The target is an immunity 22 family protein from Priestia koreensis.

Target sequence: MEKQGVVSIWLGTFASTQLLDEYTFISYDEEDDIKAPFFQDFRIDLLDVDDDFMEKEKIEKPSSSLSELLEGVSYDDIIVPQLNSTHLKRSYNTIILLYNYDYKERLRSVGNVDFIAAVHYK

Starting binder sequence: RNKPPENLTPEELAGNQAVKDFFANARGLSDEELERRFQELLAKYPMERVQKKAKILLRVFRKKYRQ

The predicted pose of the binder on its target:
Amino acid sequence: MEKQGVVSIWLGTFASTQLLDEYTFISYDEEDDIKAPFFQDFRIDLLDVDDDFMEKEKIEKPSSSLSELLEGVSYDDIIVPQLNSTHLKRSYNTIILLYNYDYKERLRSVGNVDFIAAVHYK
Amino acid sequence: RNKPPENLTPEELAGNQAVKDFFANARGLSDEELERRFQELLAKYPMERVQKKAKILLRVFRKKYRQ
Repeated sequence: MEKQGVVSIWLGTFASTQLLDEYTFISYDEEDDIKAPFFQDFRIDLLDVDDDFMEKEKIEKPSSSLSELLEGVSYDDIIVPQLNSTHLKRSYNTIILLYNYDYKERLRSVGNVDFIAAVHYK
Repeated sequence: RNKPPENLTPEELAGNQAVKDFFANARGLSDEELERRFQELLAKYPMERVQKKAKILLRVFRKKYRQ
């Protein structure tokens, strides 16, 4: 659901930046083909998100440390401390952040992408 | 890294917010009133990025709420 001042955080594993870009892209075709793989997989309503407020990156060195994965994201000084007690059970090479969106679905994982947390960034 | 709205002008940010507000209040409109007010929204915010987002979201809105 849309929520000002909240960021929802996913981590994942992608072989390339191109594959991440394809996964997170929103494509509209006149033939009613709305293709938004990430949003459809996690049942995210496009009316509730501002896709200009997505932050995503494939990092070169995989990590199981949230502080390493999230280093340099917008508002990392506010976001990272809130996740100190969050334990990662595997390494990831990809971050996906949706600002002003509070992910409330029970579905936490699709393929190699896991929902981690929704936290305040303001 | 793709970061939130580093390359939007203040006018584009205002337009994007106006588009969100439009669809938040659109469910009760008739189809005729929806289309009329949508054209007013597009005329008010001629910027390509805002118009593109608005047109995309109109298709999403119609698919969800108009059968």

All structures and binding effects here come from computed models of the complex, not from measurements.

We begin by changing the binder's lysine 20 to tyrosine and isoleucine 56 to leucine, and predicted binding is much stronger. In helix 1, Lys20 formed a salt bridge with target Glu2. Tyr20 instead lies against target Leu47, Val49 and Asp50 and hydrogen-bonds to the Val49 backbone. In helix 3, Leu56 keeps the contact with target Tyr28 and adds Ile26. Broader packing plausibly helps, though either substitution could be responsible. This becomes our working design.

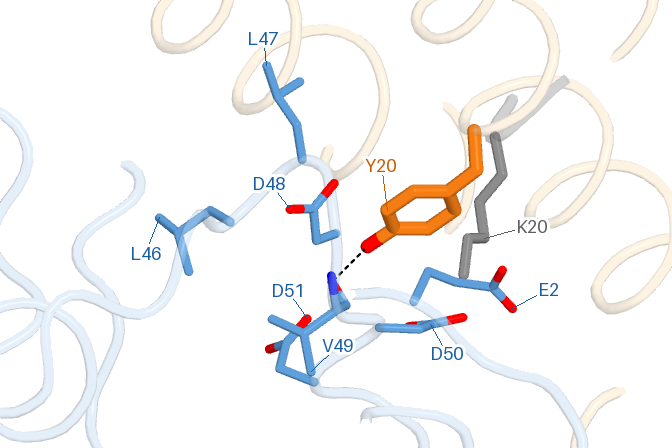
Lysine 20 to tyrosine near target Glu2, Leu47, Val49 and Asp50, with the old side chain gray, the new one orange and target residues blue. The close-ups each come from a single predicted structure, whose polar contacts are dashed; a bond that most other predictions lack is treated as absent in the text.

Next come proline 5 to glycine and arginine 62 to lysine. The modelled interaction gets much stronger. Pro5, in the binder's opening loop, rested on target Phe53, while Gly5 makes a backbone-to-backbone hydrogen bond with target Asp52. Glycine offers the amide hydrogen that proline lacks, along with more flexibility. Position 62 has no lasting target contact either way. Elsewhere, binder Lys53 gains a hydrogen bond to target Tyr28. We carry both substitutions forward.

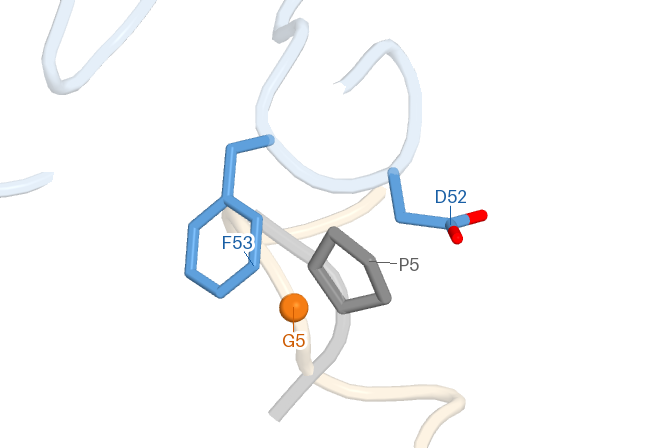
Proline 5 to glycine, beside target Asp52 and Phe53.

Leucine 8 to aspartate, together with leucine 56 to tyrosine, is predicted to weaken binding greatly. The binder's Leu8 leaned on target Asp52, so aspartate puts two negative charges close together, which probably repel. Tyr56 touches target Ile26 but gives up Tyr28 and Ile34, where Leu56 sits in the working design. We keep both leucines.

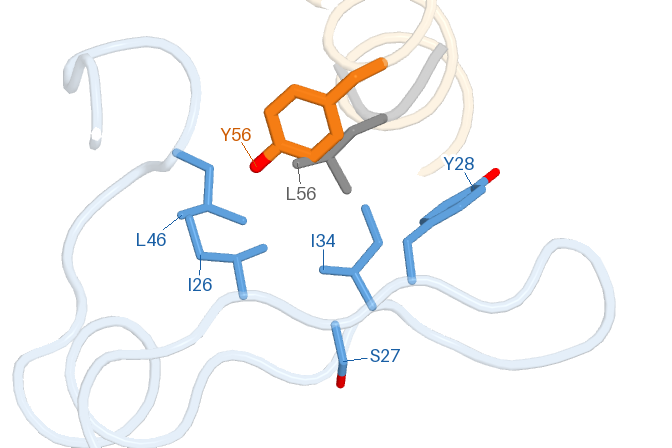
Leucine 56 to tyrosine, near target Ile26, Tyr28 and Ile34.

With tyrosine 20 to lysine and leucine 56 to isoleucine, restoring the starting residues, predicted binding is far weaker. Lys20 forms a salt bridge with target Asp50 but loses Leu47 and Val49, including the backbone hydrogen bond. Ile56 still touches target Tyr28 and Ile34. The new charge pair apparently cannot make up for what is lost, and the variant is dropped.

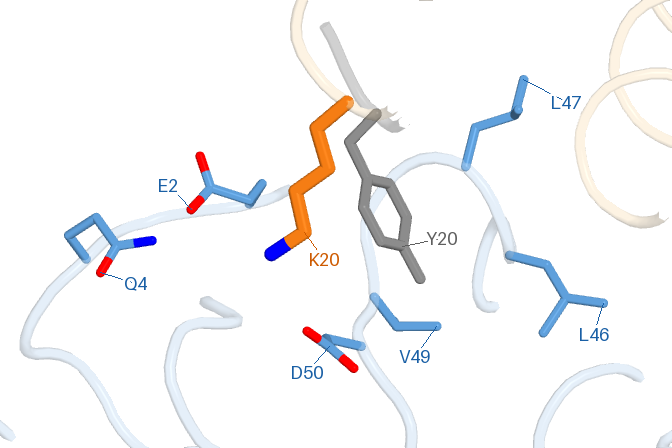
Tyrosine 20 to lysine, near target Leu47, Val49 and Asp50.

Back in the opening loop, asparagine 2 to glutamine and asparagine 7 to glycine are predicted to strengthen binding. Asn2 grazed target Glu55, and the longer Gln2 brushes Asp52 and Met54 as well. Position 7 holds no stable contact before or after. Binder Lys52 now meets target Tyr28, but these contacts do not clearly explain the gain. Both substitutions join the working design.

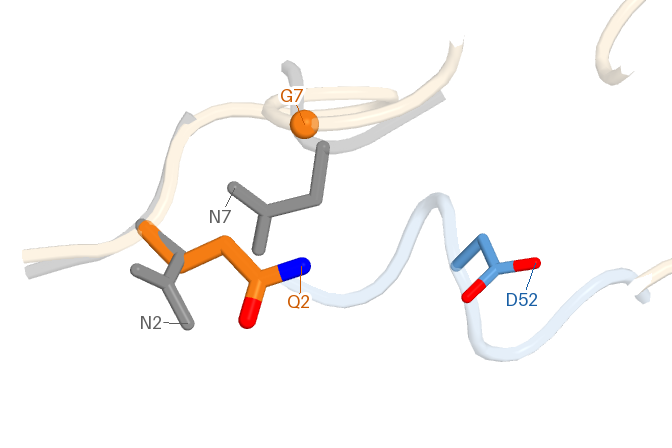
Asparagine 2 to glutamine and asparagine 7 to glycine, shown with target Asp52.

Now take phenylalanine 23 to lysine and arginine 59 to histidine. The modelled interaction gets much weaker. In helix 1, Lys23 still touches target Leu47, as Phe23 did, and adds a hydrogen bond to its backbone and a salt bridge with Glu2. In helix 3, Arg59 hydrogen-bonded to the target's Tyr28 backbone and lay against Glu30, whereas the shorter His59 touches Ile34 instead. Binder Tyr20 also leaves target Leu47. Added polar bonds evidently guarantee nothing, and the working design stands.

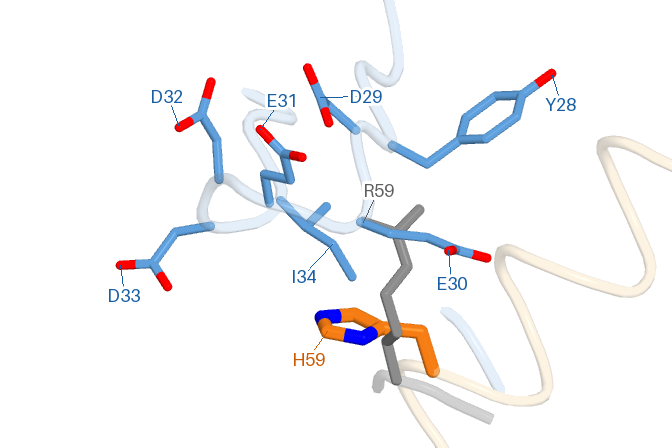
Arginine 59 to histidine, near target Tyr28, Glu30 and Ile34.

For phenylalanine 23 to tyrosine with leucine 56 to isoleucine, predicted binding falls sharply. Tyr23 keeps the contact with target Leu47, but Ile56 loses Ile34. Binder Lys52 and Lys53 also lose their contacts with target Tyr28. Isoleucine branches close to the backbone and may fit less well here, although the added hydroxyl at 23 could also matter. We keep neither.

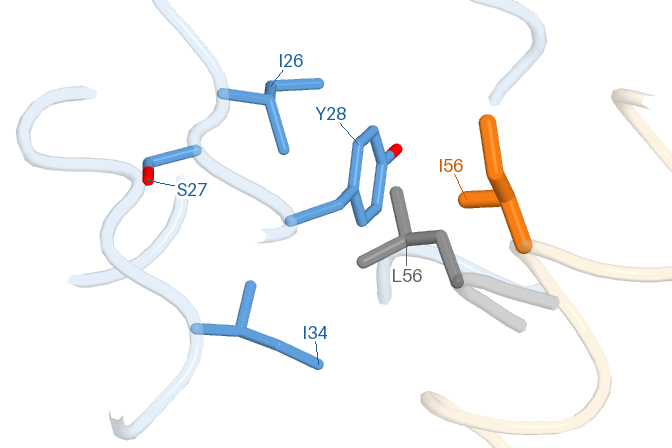
Leucine 56 to isoleucine, near target Tyr28 and Ile34.

Changing leucine 56 to serine and leucine 57 to tryptophan makes the modelled interaction far weaker. The small Ser56 retains target Tyr28 but not Ile34. Leu57 covered target Leu46 and Leu47, while the bulky Trp57 shifts to Leu47 and Val49. Binder Tyr20 loses its hold on Val49 and Asp50, perhaps crowded out by the tryptophan. The leucines stay.

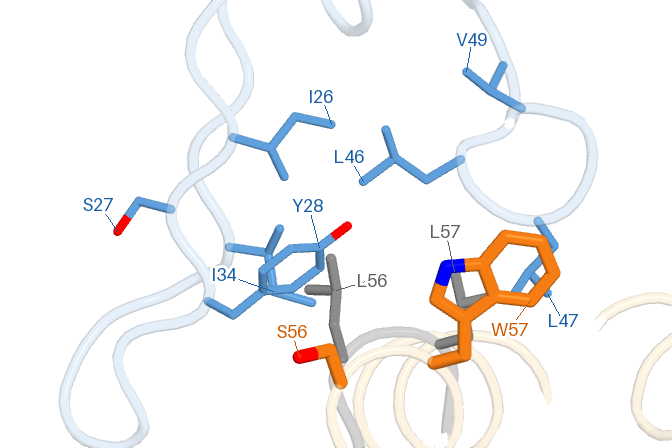
Leucine 56 to serine and leucine 57 to tryptophan, near target Tyr28, Ile34, Leu46, Leu47 and Val49.

Glycine 5 to proline, paired with phenylalanine 61 to methionine, is predicted to weaken binding severely. Gly5 had its backbone bond to target Asp52, and Phe61, in helix 3, touched target Leu47. The variant cannot be placed reliably on the target, so we cannot read its new contacts. Proline was present in the starting complex, which cautions against blaming it alone. The pair is discarded.

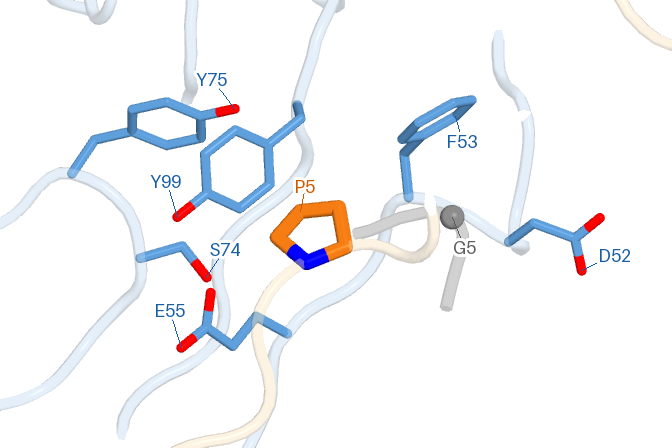
Glycine 5 to proline, shown with target Asp52 and Phe53.

When we change lysine 52 to methionine and leucine 57 to isoleucine, predicted binding is weaker. Lys52 rested against target Tyr28, but Met52 finds no lasting partner. Ile57 only skims target Leu46 and Leu47, which Leu57 contacted more fully. Both new residues are hydrophobic, so this suggests that shape matters as well as greasiness. Neither is carried forward.

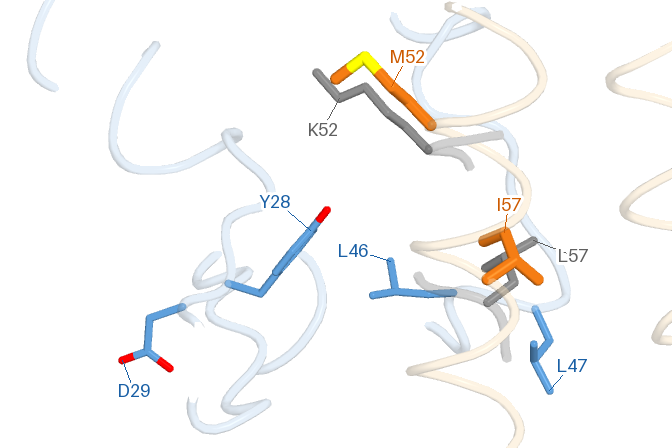
Lysine 52 to methionine and leucine 57 to isoleucine, near target Tyr28, Leu46 and Leu47.

The modelled interaction weakens with lysine 53 to tyrosine and arginine 59 to valine. The binder's Lys53, in helix 3, formed salt bridges with target Asp50, Asp51 and Asp52 and hydrogen-bonded to Tyr28. Neutral Tyr53 touches Asp50 and bonds to the Val49 backbone, contacts that binder Tyr20 now loses. Val59 touches target Tyr28, Asp32 and Ile34 but cannot replace arginine's hydrogen bond. Removing positive charge from such an acidic surface is probably costly, and we keep the working design.

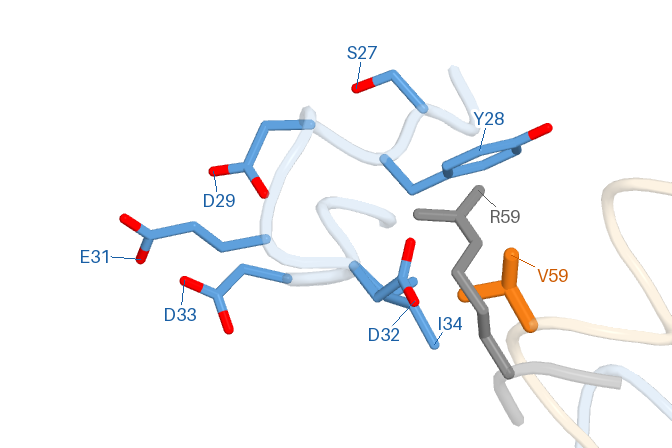
Arginine 59 to valine, near target Tyr28, Asp32 and Ile34.

Tyrosine 20 to methionine and leucine 56 to phenylalanine leave predicted binding about the same. Met20 keeps target Val49 and Asp50 and adds Glu2 and Asp48, but loses Leu47 and the backbone hydrogen bond. Phe56 extends beyond target Tyr28 and Ile34 to Ile26, Ser27 and Leu46, while binder Arg59 loses its contacts with Tyr28 and Glu30. Gains and losses may cancel, and the working design is unchanged.

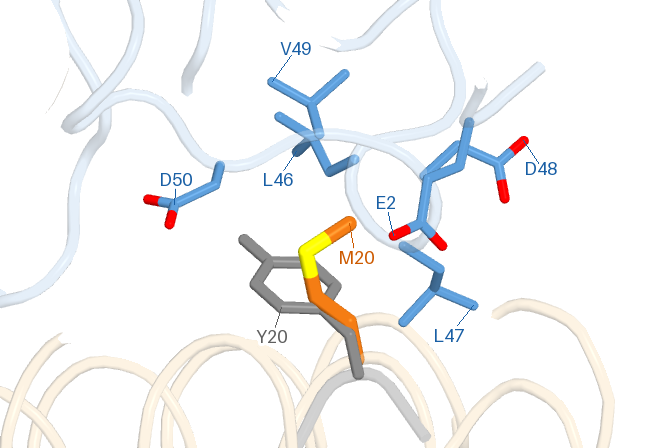
Tyrosine 20 to methionine, near target Glu2, Leu47, Asp48, Val49 and Asp50.

Consider tyrosine 20 to phenylalanine with arginine 59 to tryptophan, which is predicted to weaken binding. Phe20 still covers target Leu47, Val49 and Asp50, but without the hydrogen bond to Val49. Trp59 lies against target Tyr28, Asp33 and Ile34, giving up arginine's charge and its bond to the Tyr28 backbone. Binder Lys52 and Lys53 lose Tyr28 too. The missing polar interactions may be the cost, and we set this variant aside.

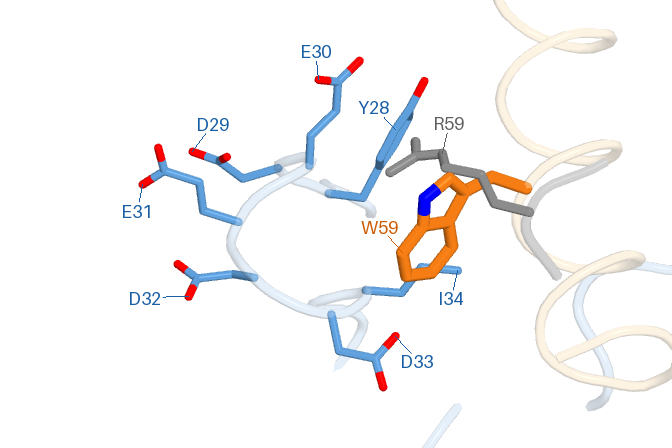
Arginine 59 to tryptophan, near target Tyr28, Asp33 and Ile34.

After glycine 5 to serine and lysine 52 to serine, the modelled interaction is much weaker. Ser5 preserves the backbone bond to target Asp52 and adds contact with Phe53, so its contacts show no obvious penalty. Ser52 hardly reaches target Tyr28, and neighboring Lys53 loses its hydrogen bond to that residue. A looser hold on Tyr28 could be responsible, as could a less flexible loop. Neither serine is kept.

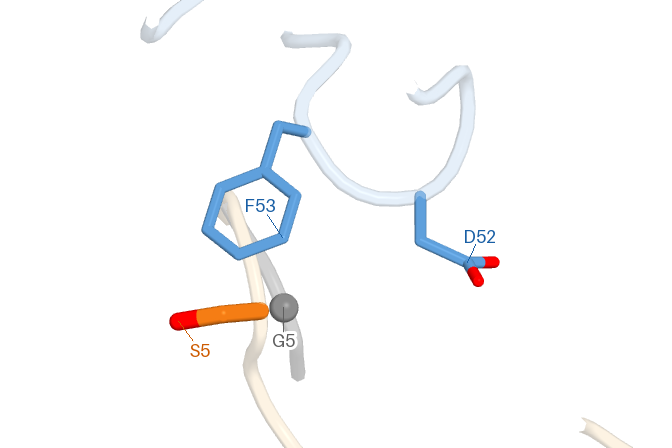
Glycine 5 to serine, beside target Asp52 and Phe53.

Predicted binding drops steeply with leucine 8 to phenylalanine and lysine 53 to arginine. Phe8 touches target Asp52, as leucine did. Arg53 keeps the positive charge and the salt bridge with target Asp50, but loses Asp51, Asp52 and Tyr28. Binder Tyr20 also loses target Leu47 and its hydrogen bond to Val49. This acidic loop seems to need the right geometry as well as charge, so we retain the working design.

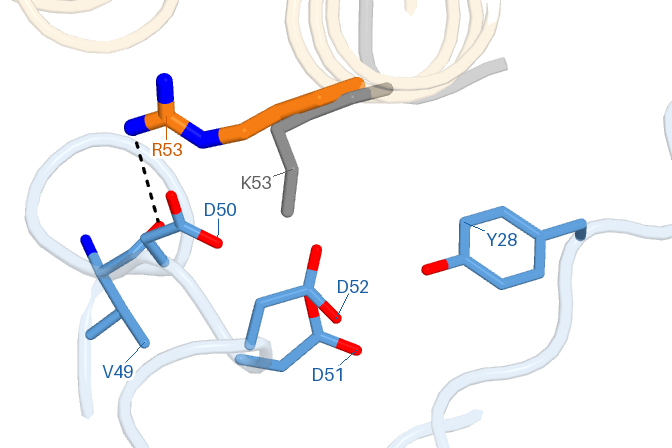
Lysine 53 to arginine, near target Tyr28, Asp50, Asp51 and Asp52.

With lysine 52 to histidine and leucine 56 to phenylalanine, the modelled interaction is essentially unchanged. His52 keeps the contact with target Tyr28 and adds a hydrogen bond to Asp29. Phe56 again spreads across target Ile26, Ser27, Tyr28, Ile34 and Leu46. However, binder Leu57 loses target Leu46, and Asn16 loses its hydrogen bond to target Asp52, which may offset the additions. We do not adopt the pair.

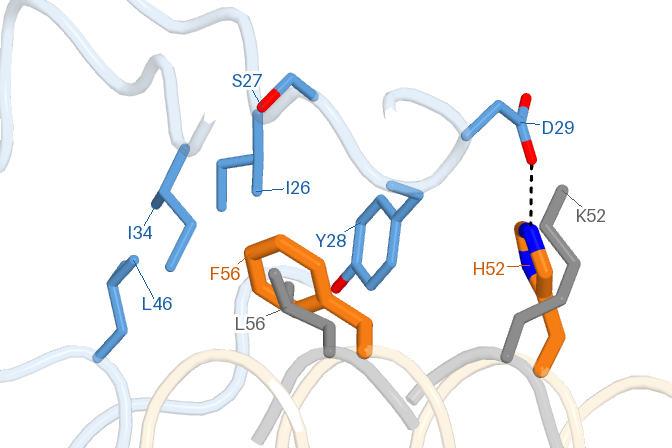
Lysine 52 to histidine and leucine 56 to phenylalanine, near target Ile26, Tyr28, Asp29, Ile34 and Leu46.

The best design overall therefore carries asparagine 2 to glutamine, proline 5 to glycine, asparagine 7 to glycine, lysine 20 to tyrosine, isoleucine 56 to leucine and arginine 62 to lysine. It is predicted to bind much more strongly than the starting binder, with a confidently modelled interface.

Final binder sequence: RQKPGEGLTPEELAGNQAVYDFFANARGLSDEELERRFQELLAKYPMERVQKKAKLLLRVFKKKYRQ

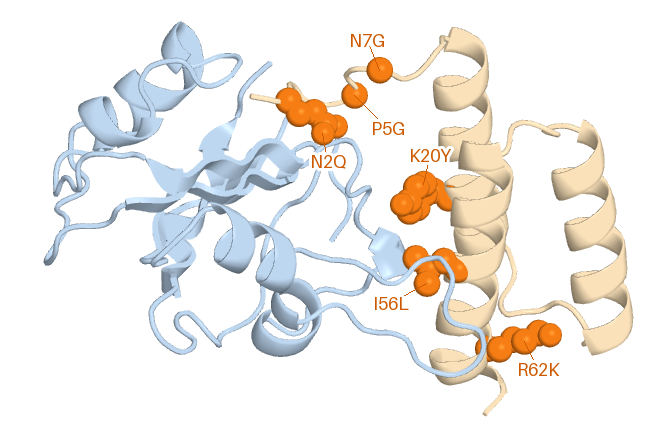
The whole final complex, with the target pale blue, the binder pale orange and side chains that differ from the start as orange spheres.

So what does this target want? Every substitution came in a pair, so single-position preferences are inferences. The predictions favor hydrophobic cover for target Leu46 and Leu47, supplied by binder Leu57 and Val60, with Phe23 and Phe61 also on Leu47. They favor tyrosine at 20, combining packing with a hydrogen bond to the target's Val49 backbone, and leucine at 56 against target Tyr28 and Ile34. Phenylalanine at 56 appears tolerable.

Around the acidic loops, the predictions favor well-placed positive charge: Lys53 between target Tyr28 and Asp50 to Asp52, and Arg59 by the Tyr28 backbone and Glu30. Position 52 seems to need enough reach to meet Tyr28, as lysine and histidine do. In the opening loop, the favored arrangement has Gly5 bonded to the backbone of target Asp52, with Leu8 alongside.

The predictions argue against negative charge beside target Asp52, isoleucine at 56 or 57, serine at 52 or 56, tryptophan at 57, and replacing Lys53 or Arg59. Above all, they favor substitutions that leave their neighbors' contacts with the target intact.